# Substitutions in a minibinder against caffeoyl-CoA O-methyltransferase

The surface covered by the binder consisted of a β-strand, the loops at either end of it, and neighbouring helices rich in nonpolar side chains. It belonged to caffeoyl-CoA O-methyltransferase from Caryophyllales, and the sequence used may represent only one domain of the enzyme.

Target sequence: MVLPADEGLFLSMLLKIMNAKKTIEIEVFTGYSVLNTALAVPDNGKVIAIDLNKEYYETGIPFIKKAGMEHKIDFIHGNAMQALNELIANGKEVGSFDFAFVDADKINYINYHKILLKLVKVGGIIAYDNTLWYGSVVAPEIFTT

Starting binder, 63 residues: MKKIRVEMDEVDGENVAYHVIKDGDEALLTVAFKVTVPSVEDFSEKERKIYKAIISLMEDLIQ

Predicted starting complex, target first:
């Protein structure tokens, strides 16, 4: 069954099969997905992590450090669309990424997809997490009273 | 018991998307593979190897 833990295992195995080295992640919250990716890429691999919320990421840093993965991760504090557009404008980043992971507001996924297709190489992968909404299950407090 | 399945979207010359779906709900995970050709029949050896690996991993994880 595909669950958050099973999703992490799947992505980790895929990253290893691809021999992915340069990756990018959109909205990383406390850094669980970033840590999962960092563990799967080689020691010289790189994970660019983008999130507007720096404080949540900071709660995850001790776990990333304990795992020894801090050196693989570059955190960008900022708006995801702006950061992605700056990478495109740089030019050196176009077609340079092996893998992208998006776990963000679903209404922006099409906009992220258009830009990420420019940033990832041919044969690269973009993964989207869609598990946040099971309708009534996602909002149980609304239904309890 | 609810079923999990993998569906592949139509190849459009930029990517192929694979969706992990539970009981007709929206996809739980979508994996987009950037390709050079508009048809699975025209995949390069590398593209086809990755395609097969994605399918195999998804089938293994849902069993």
């Amino acid at each position: 069954m595909v669950l958050p833990a099973d999703e992490g295992l799947f992505l980790s195995m895929l990253l290893k099969i691809m021999n992915a080295k340069k990756t990018i992640e959109i909205e990383v919250f406390t850094g669980y997905s970033v840590l999962n990716t960092a563990l799967a890429v080689p020691d010289n691999g790189k994970v660019i992590a983008i999130d507007l919320n720096k404080e949540y990421y900071e709660t995850g840093i001790p776990f990333i450090k304990k795992a020894g993965m801090e050196h693989k991760i570059d955190f960008i504090h900022g708006n995801a669309m702006q950061a992605l557009n700056e990478l495109i404008a740089n030019g050196k980043e176009v077609g340079s990424f092996d893998f992208a992971f998006v776990d963000a507001d679903k209404i922006n996924y099409i906009n992220y997809h258009k830009i990420l297709l420019k940033l990832v190489k041919v044969g690269g992968i973009i993964a989207y997490d869609n598990t946040l909404w099971y309708g009534s299950v996602v909002a149980p407090e609304i239904f309890t009273t | 018991m609810k079923k999990i399945r993998v569906e592949m979207d139509e190849v459009d010359g930029e990517n192929v998307a694979y969706h992990v779906i539970k009981d007709g709900d929206e996809a739980l995970l979508t994996v987009a593979f950037k390709v050079t050709v508009p048809s699975v029949e025209d995949f390069s050896e590398k593209e086809r190897k990755i395609y097969k690996a994605i399918i195999s991993l998804m089938e293994d994880l849902i069993q």

The binder's third strand paired with the target strand through backbone hydrogen bonds, while its helix lay against the target helix carrying Phe10. Structures and outcomes were all computed rather than measured, with each substitution's expected effect inferred from the predicted interface. Every variant was compared with the baseline, the best design up to that point.

## Lys34Gly

Binder Lys34, in the third strand, hydrogen-bonded to the backbone of target Leu117 and Val120, lay against both and against Lys121 and Val122, and paired its backbone with Gly123 and Gly124. Glycine was expected to reduce affinity. The variant could not be placed reliably, probably because it lacked the side chain that fastened this end of the strand.

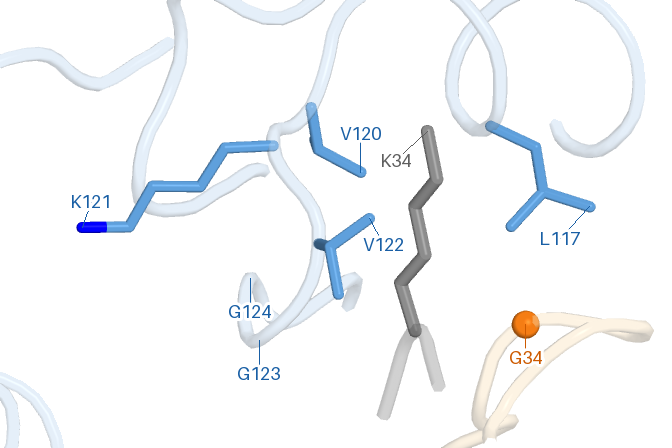
Lys34Gly overlaid on the baseline pose near target Leu117 and Val120 to Gly124, with the old side chain gray, the new residue orange and target residues blue. Throughout, dashed lines are the polar contacts of just the one model drawn; only those that persist from model to model count as bonds in the text.

## Val35Met

Val35, in the following binder loop, only grazed target Val122. Methionine left predicted affinity about the same and was not kept. It also grazed Val122, suggesting that its extra length found little to engage. Elsewhere, binder Val31 lost its contact with target Ile125.

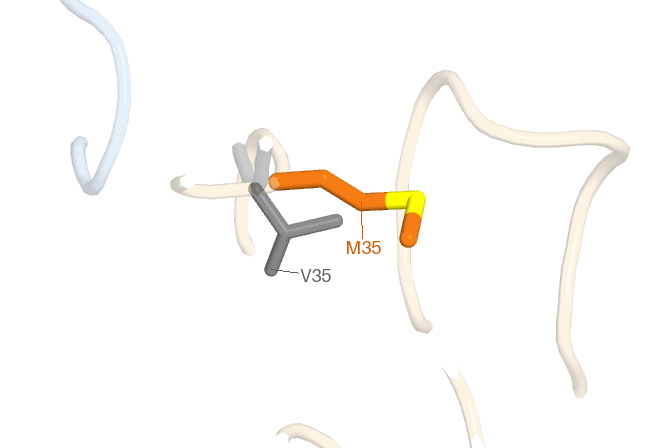
Val35Met, with no target residue near enough to draw.

## Thr36Phe

In the same binder loop, Thr36 rested against target Val122. Reduced affinity was expected with phenylalanine. No dependable binding mode emerged, perhaps because the ring was too bulky to sit beside the target loop.

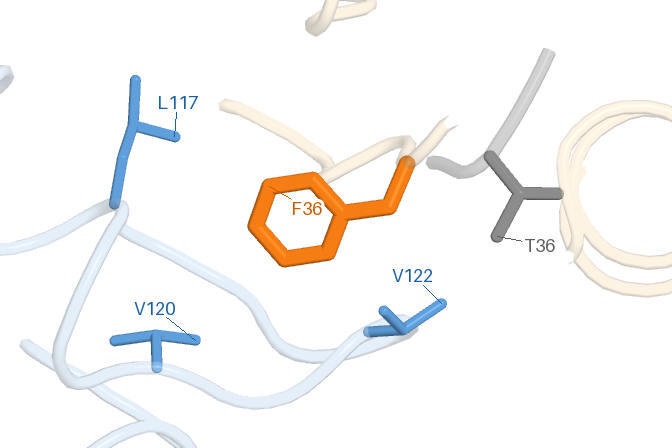
Thr36Phe with target Leu117, Val120 and Val122.

## Thr36Gly

This substitution removed the binder threonine side chain that met target Val122. Expected affinity hardly changed, and the baseline stood. The binder shifted and glycine only brushed Val122, so the threonine contact appeared dispensable.

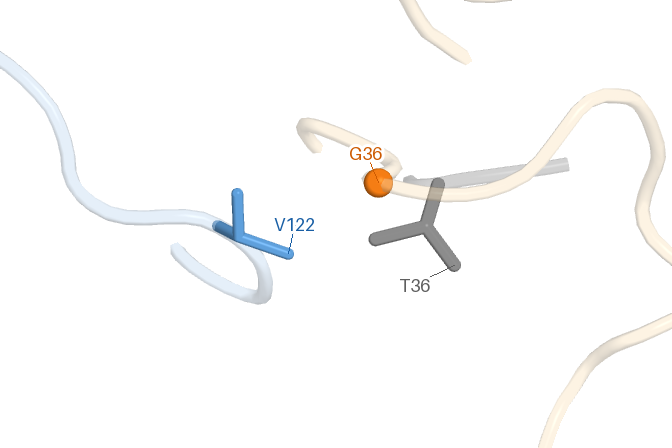
Thr36Gly beside target Val122.

## Ile54Trp

From the binder helix, Ile54 lightly touched target Phe10, Leu14 and Ile125. Tryptophan was expected to reduce affinity, and the binder's placement became uncertain. Although the surroundings were nonpolar, they probably offered too little room for an indole ring.

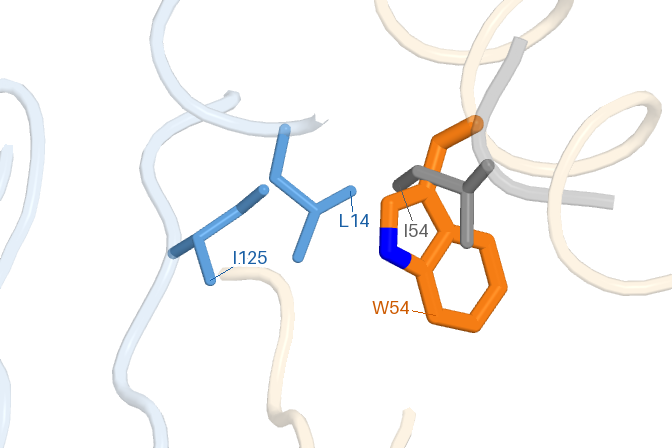
Ile54Trp with target Leu14 and Ile125.

## Leu29Val

Leu29, on the binder's pairing strand, lay against target Glu7 and Phe10. The prediction for valine was reduced affinity, with no well-defined complex. Being one carbon smaller, valine may have fallen short of the target helix.

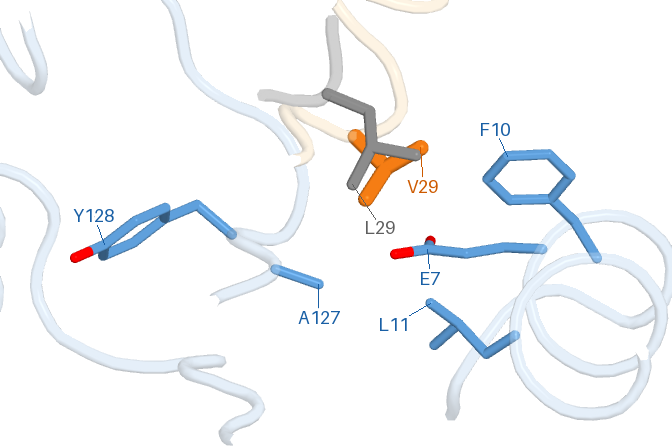
Leu29Val among target Glu7, Phe10, Leu11, Ala127 and Tyr128.

## Leu28Ala

Binder Leu28 shared a backbone hydrogen bond with target Asn130 and contacted Thr131 and Tyr134. Trimming it to alanine was expected to reduce affinity. The resulting pose was unreliable. Alanine can form the same backbone bond, so lost side-chain packing was the likelier cause.

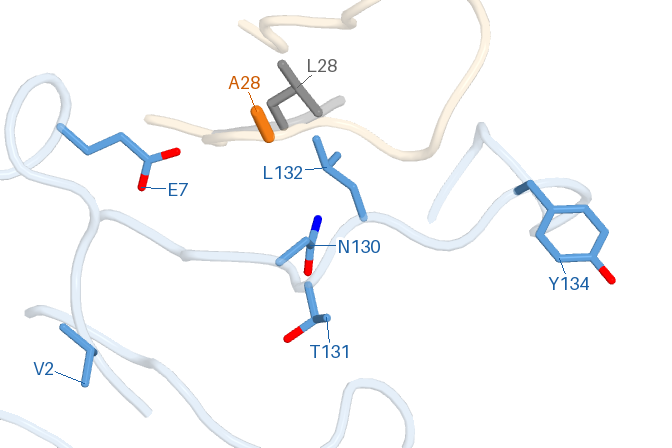
Leu28Ala near target Asn130, Thr131, Leu132 and Tyr134.

## Asn15Ser

On the binder's second strand, Asn15 hydrogen-bonded to target His113 and touched Leu117. Serine made no appreciable difference to expected affinity and was not carried forward. It kept the His113 bond but gave up the Leu117 contact, suggesting that a small polar residue sufficed.

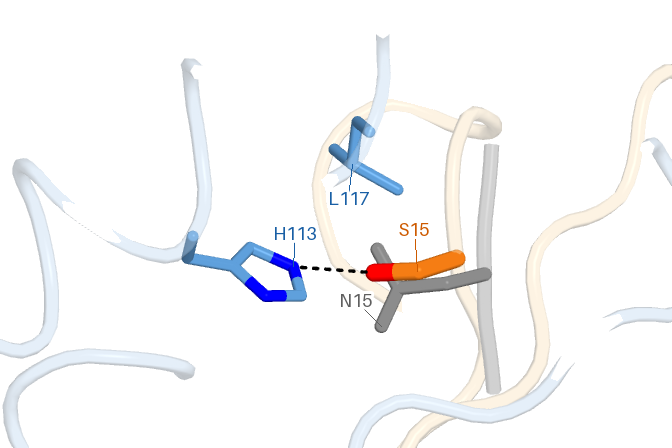
Asn15Ser with target His113 and Leu117.

## Leu61Ala

Near the end of the binder helix, Leu61 covered target Leu9 and Phe10. Alanine was expected to reduce affinity. No convincing arrangement was found, plausibly because a methyl group buried too little of this hydrophobic patch.

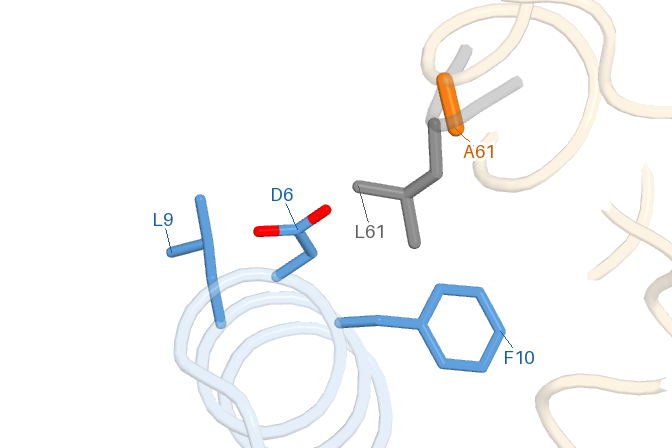
Leu61Ala with target Asp6, Leu9 and Phe10.

## Lys34Thr

Threonine replaced the binder lysine that reached the backbone of target Leu117 and Val120. A large reduction in affinity was expected, and the complex was poorly defined. Like glycine, threonine lacked the long chain and terminal amine, so lysine's reach seemed to matter more than polarity alone.

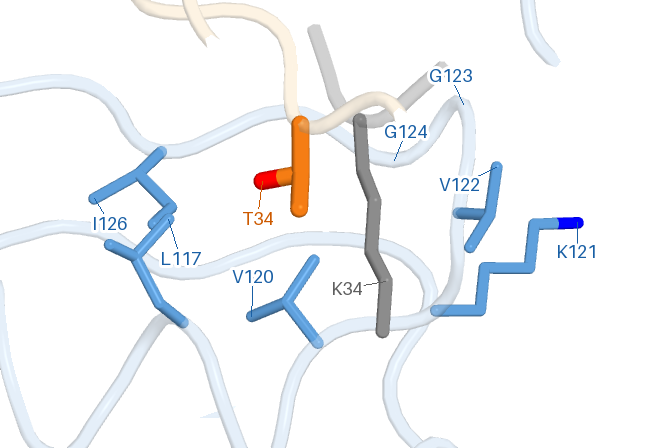
Lys34Thr with target Leu117, Val120 to Gly124, and Ile126.

## Leu29Ile

Binder Leu29, which contacted target Glu7 and Phe10, was exchanged for its isomer. Predicted affinity stayed about level, and leucine was retained. Isoleucine kept target Phe10 and met Leu11 in place of Glu7. Since isoleucine and valine are both β-branched, valine's shortfall probably came from its size.

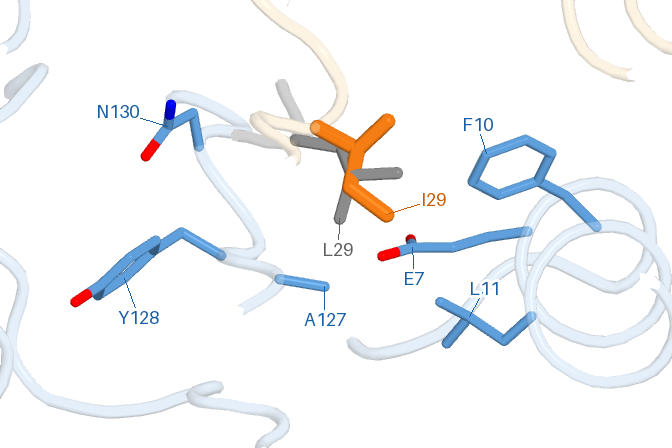
Leu29Ile among target Glu7, Phe10, Leu11, Ala127, Tyr128 and Asn130.

## Val31Lys

Midway along the binder's pairing strand, Val31 sat against target Ile125. Lysine was expected to reduce affinity sharply. The variant had no trustworthy pose, consistent with the cost of burying a charge among nonpolar side chains.

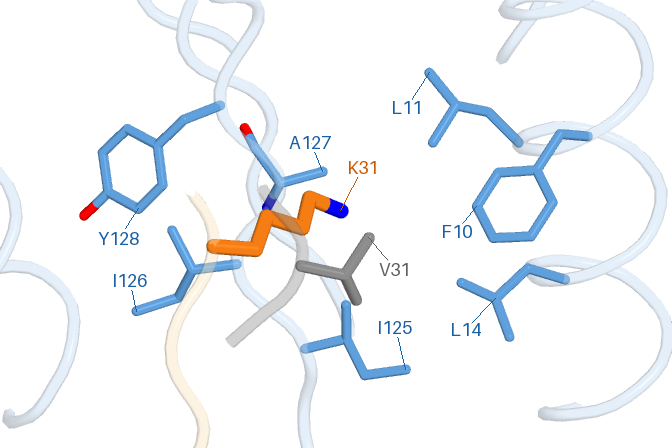
Val31Lys overlaid on the baseline pose, near target Phe10, Leu11, Leu14 and Ile125.

## Thr36Lys

Lysine took the place of binder Thr36 next to target Val122. This was expected to reduce affinity, and it left the binding mode unresolved. With glycine tolerated and phenylalanine disfavoured, the position appeared to accept only small residues.

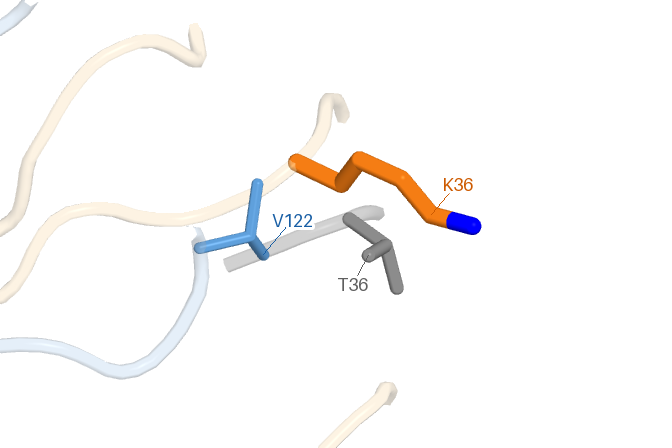
Thr36Lys beside target Val122.

## Lys22Ile

Lys22, on the binder's second strand, made only glancing contact with target Met1. With isoleucine, expected affinity fell steeply. The binder could no longer be positioned with confidence, a result that so faint a contact did not explain.

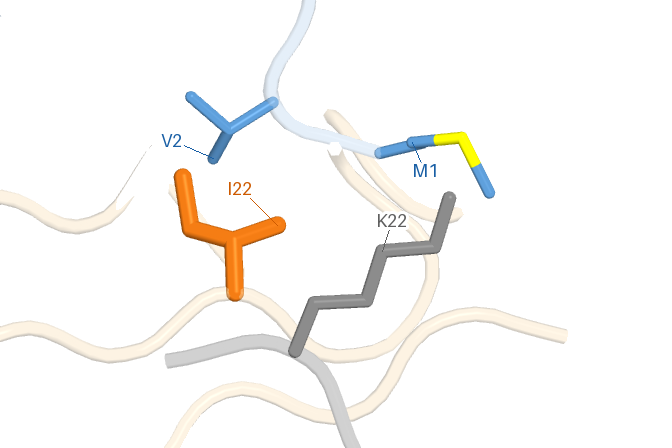
Lys22Ile overlaid on the baseline pose, near target Met1 and Val2.

## Ile50Met

Ile50, in the binder helix, just reached target Ile125. Methionine was expected to enhance affinity greatly, and this variant became the baseline.

Met50 itself held no consistent target contact. The binder shifted, however, bringing its Ile62 onto target Phe10 and parting its Val31 from target Ile125. A flexible, unbranched side chain may have let the helix settle differently, although the contacts did not establish the cause.

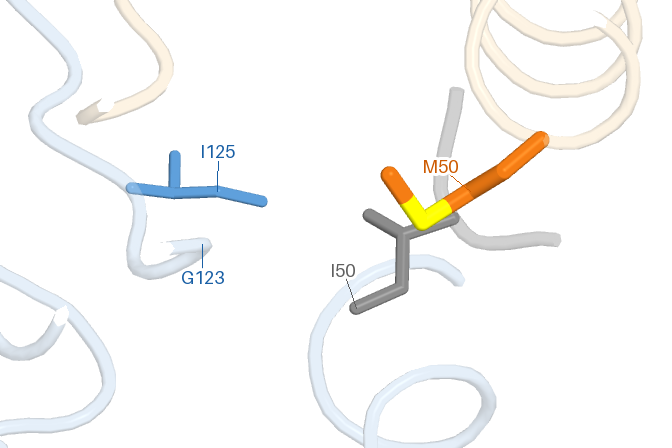
Ile50Met with target Gly123 and Ile125.

## Tyr51Lys

In the baseline now carrying Met50, the adjacent binder helix residue Tyr51 had no persistent contact with the target. Lysine was expected to reduce affinity substantially, and no reliable complex was obtained. Interface contacts offered no explanation, but the tyrosine may have supported the binder's own fold.

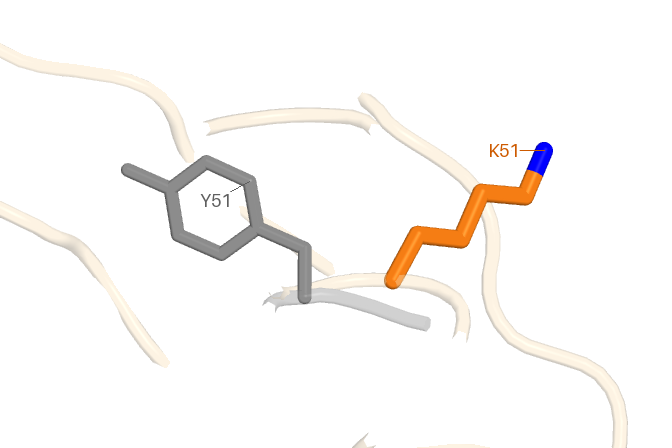
Tyr51Lys, with no target residue within drawing range.

## Asp9Glu

Asp9, on the binder's first strand, skimmed target Trp133. Lengthening it to glutamate was expected to reduce affinity, so aspartate stayed. Glu9 found no lasting partner on the target. Binder Leu29 gained contact with target Glu7, while binder Ile54 lost contact with target Phe10, possibly a poor trade of hydrophobic packing.

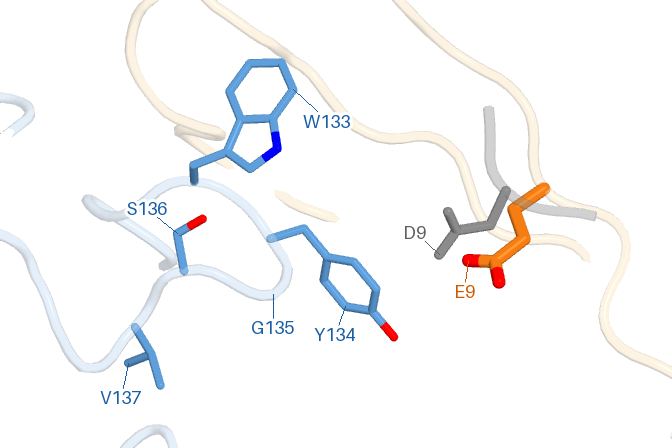
Asp9Glu near target Trp133 to Val137.

## Glu7Tyr

The binder's own Glu7, also on the first strand, hydrogen-bonded to target Tyr134 and lay against it. Tyrosine was expected to enhance affinity greatly, and it joined Met50 in the baseline.

Binder Tyr7 instead met target Ile142 and Phe143, and the pose shifted. Binder Val11 and Val16 gained contact with target Leu117, and binder Tyr18 took over from Asn15 in hydrogen-bonding to target His113. Packing was lost between binder Thr30 and target Tyr128, and between binder Lys34 and target Leu117. The aromatic ring probably reached a nonpolar patch that suited glutamate poorly, though the rearranged contacts may also have contributed.

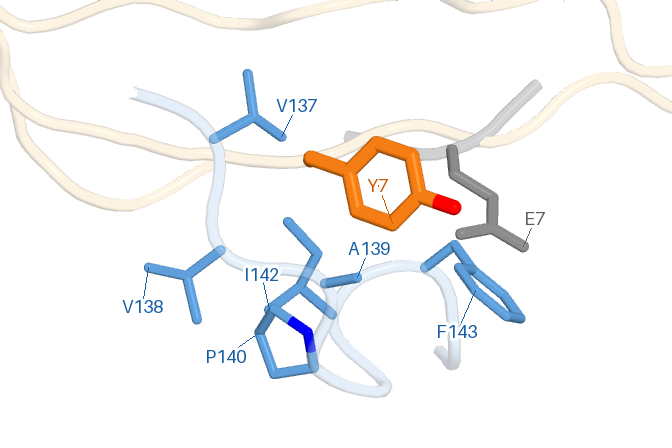
Glu7Tyr with the previous binder overlaid on the new pose, near target Val137 to Pro140, Ile142 and Phe143.

## Ile50Met + Glu7Tyr

The best design overall carried Ile50Met + Glu7Tyr. Its interface was confidently predicted, and its expected affinity was far above that of the starting binder.

Final sequence: MKKIRVYMDEVDGENVAYHVIKDGDEALLTVAFKVTVPSVEDFSEKERKMYKAIISLMEDLIQ

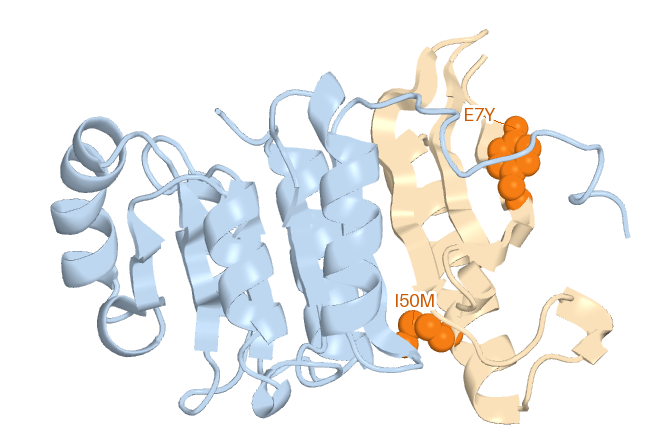
The final complex, with the target pale blue, the binder pale orange, and the side chains from Ile50Met + Glu7Tyr as orange spheres.

The predictions favoured a binder whose strand, from Ala27 to Lys34, made backbone hydrogen bonds along target Gly123 to Thr131. On that strand they preferred leucine over alanine at 28, leucine or isoleucine at 29, and nonpolar valine at 31. Lysine at 34 supplied the length and amine to reach the backbone of target Leu117 and Val120.

Around the strand, they favoured broad hydrophobic coverage. In the final model, binder Leu29, Val31, Leu57, Met58 and Leu61 surrounded target Phe10. Binder Ile54 met target Ile125, and the flexible Met50 now contacted target Met18 and Ile125. On the binder's other strands, aromatic Tyr7 covered target Ile142 and Phe143, Val11 and Val16 met target Leu117, and Tyr18 hydrogen-bonded to target His113.

The predictions argued against smaller side chains at binder positions 28, 29, 34 and 61, lysine at 31, tryptophan at 54, and large residues at 36. They also favoured keeping binder Asp9, Lys22 and Tyr51, where little or no target contact proved no guarantee that a substitution would be tolerated.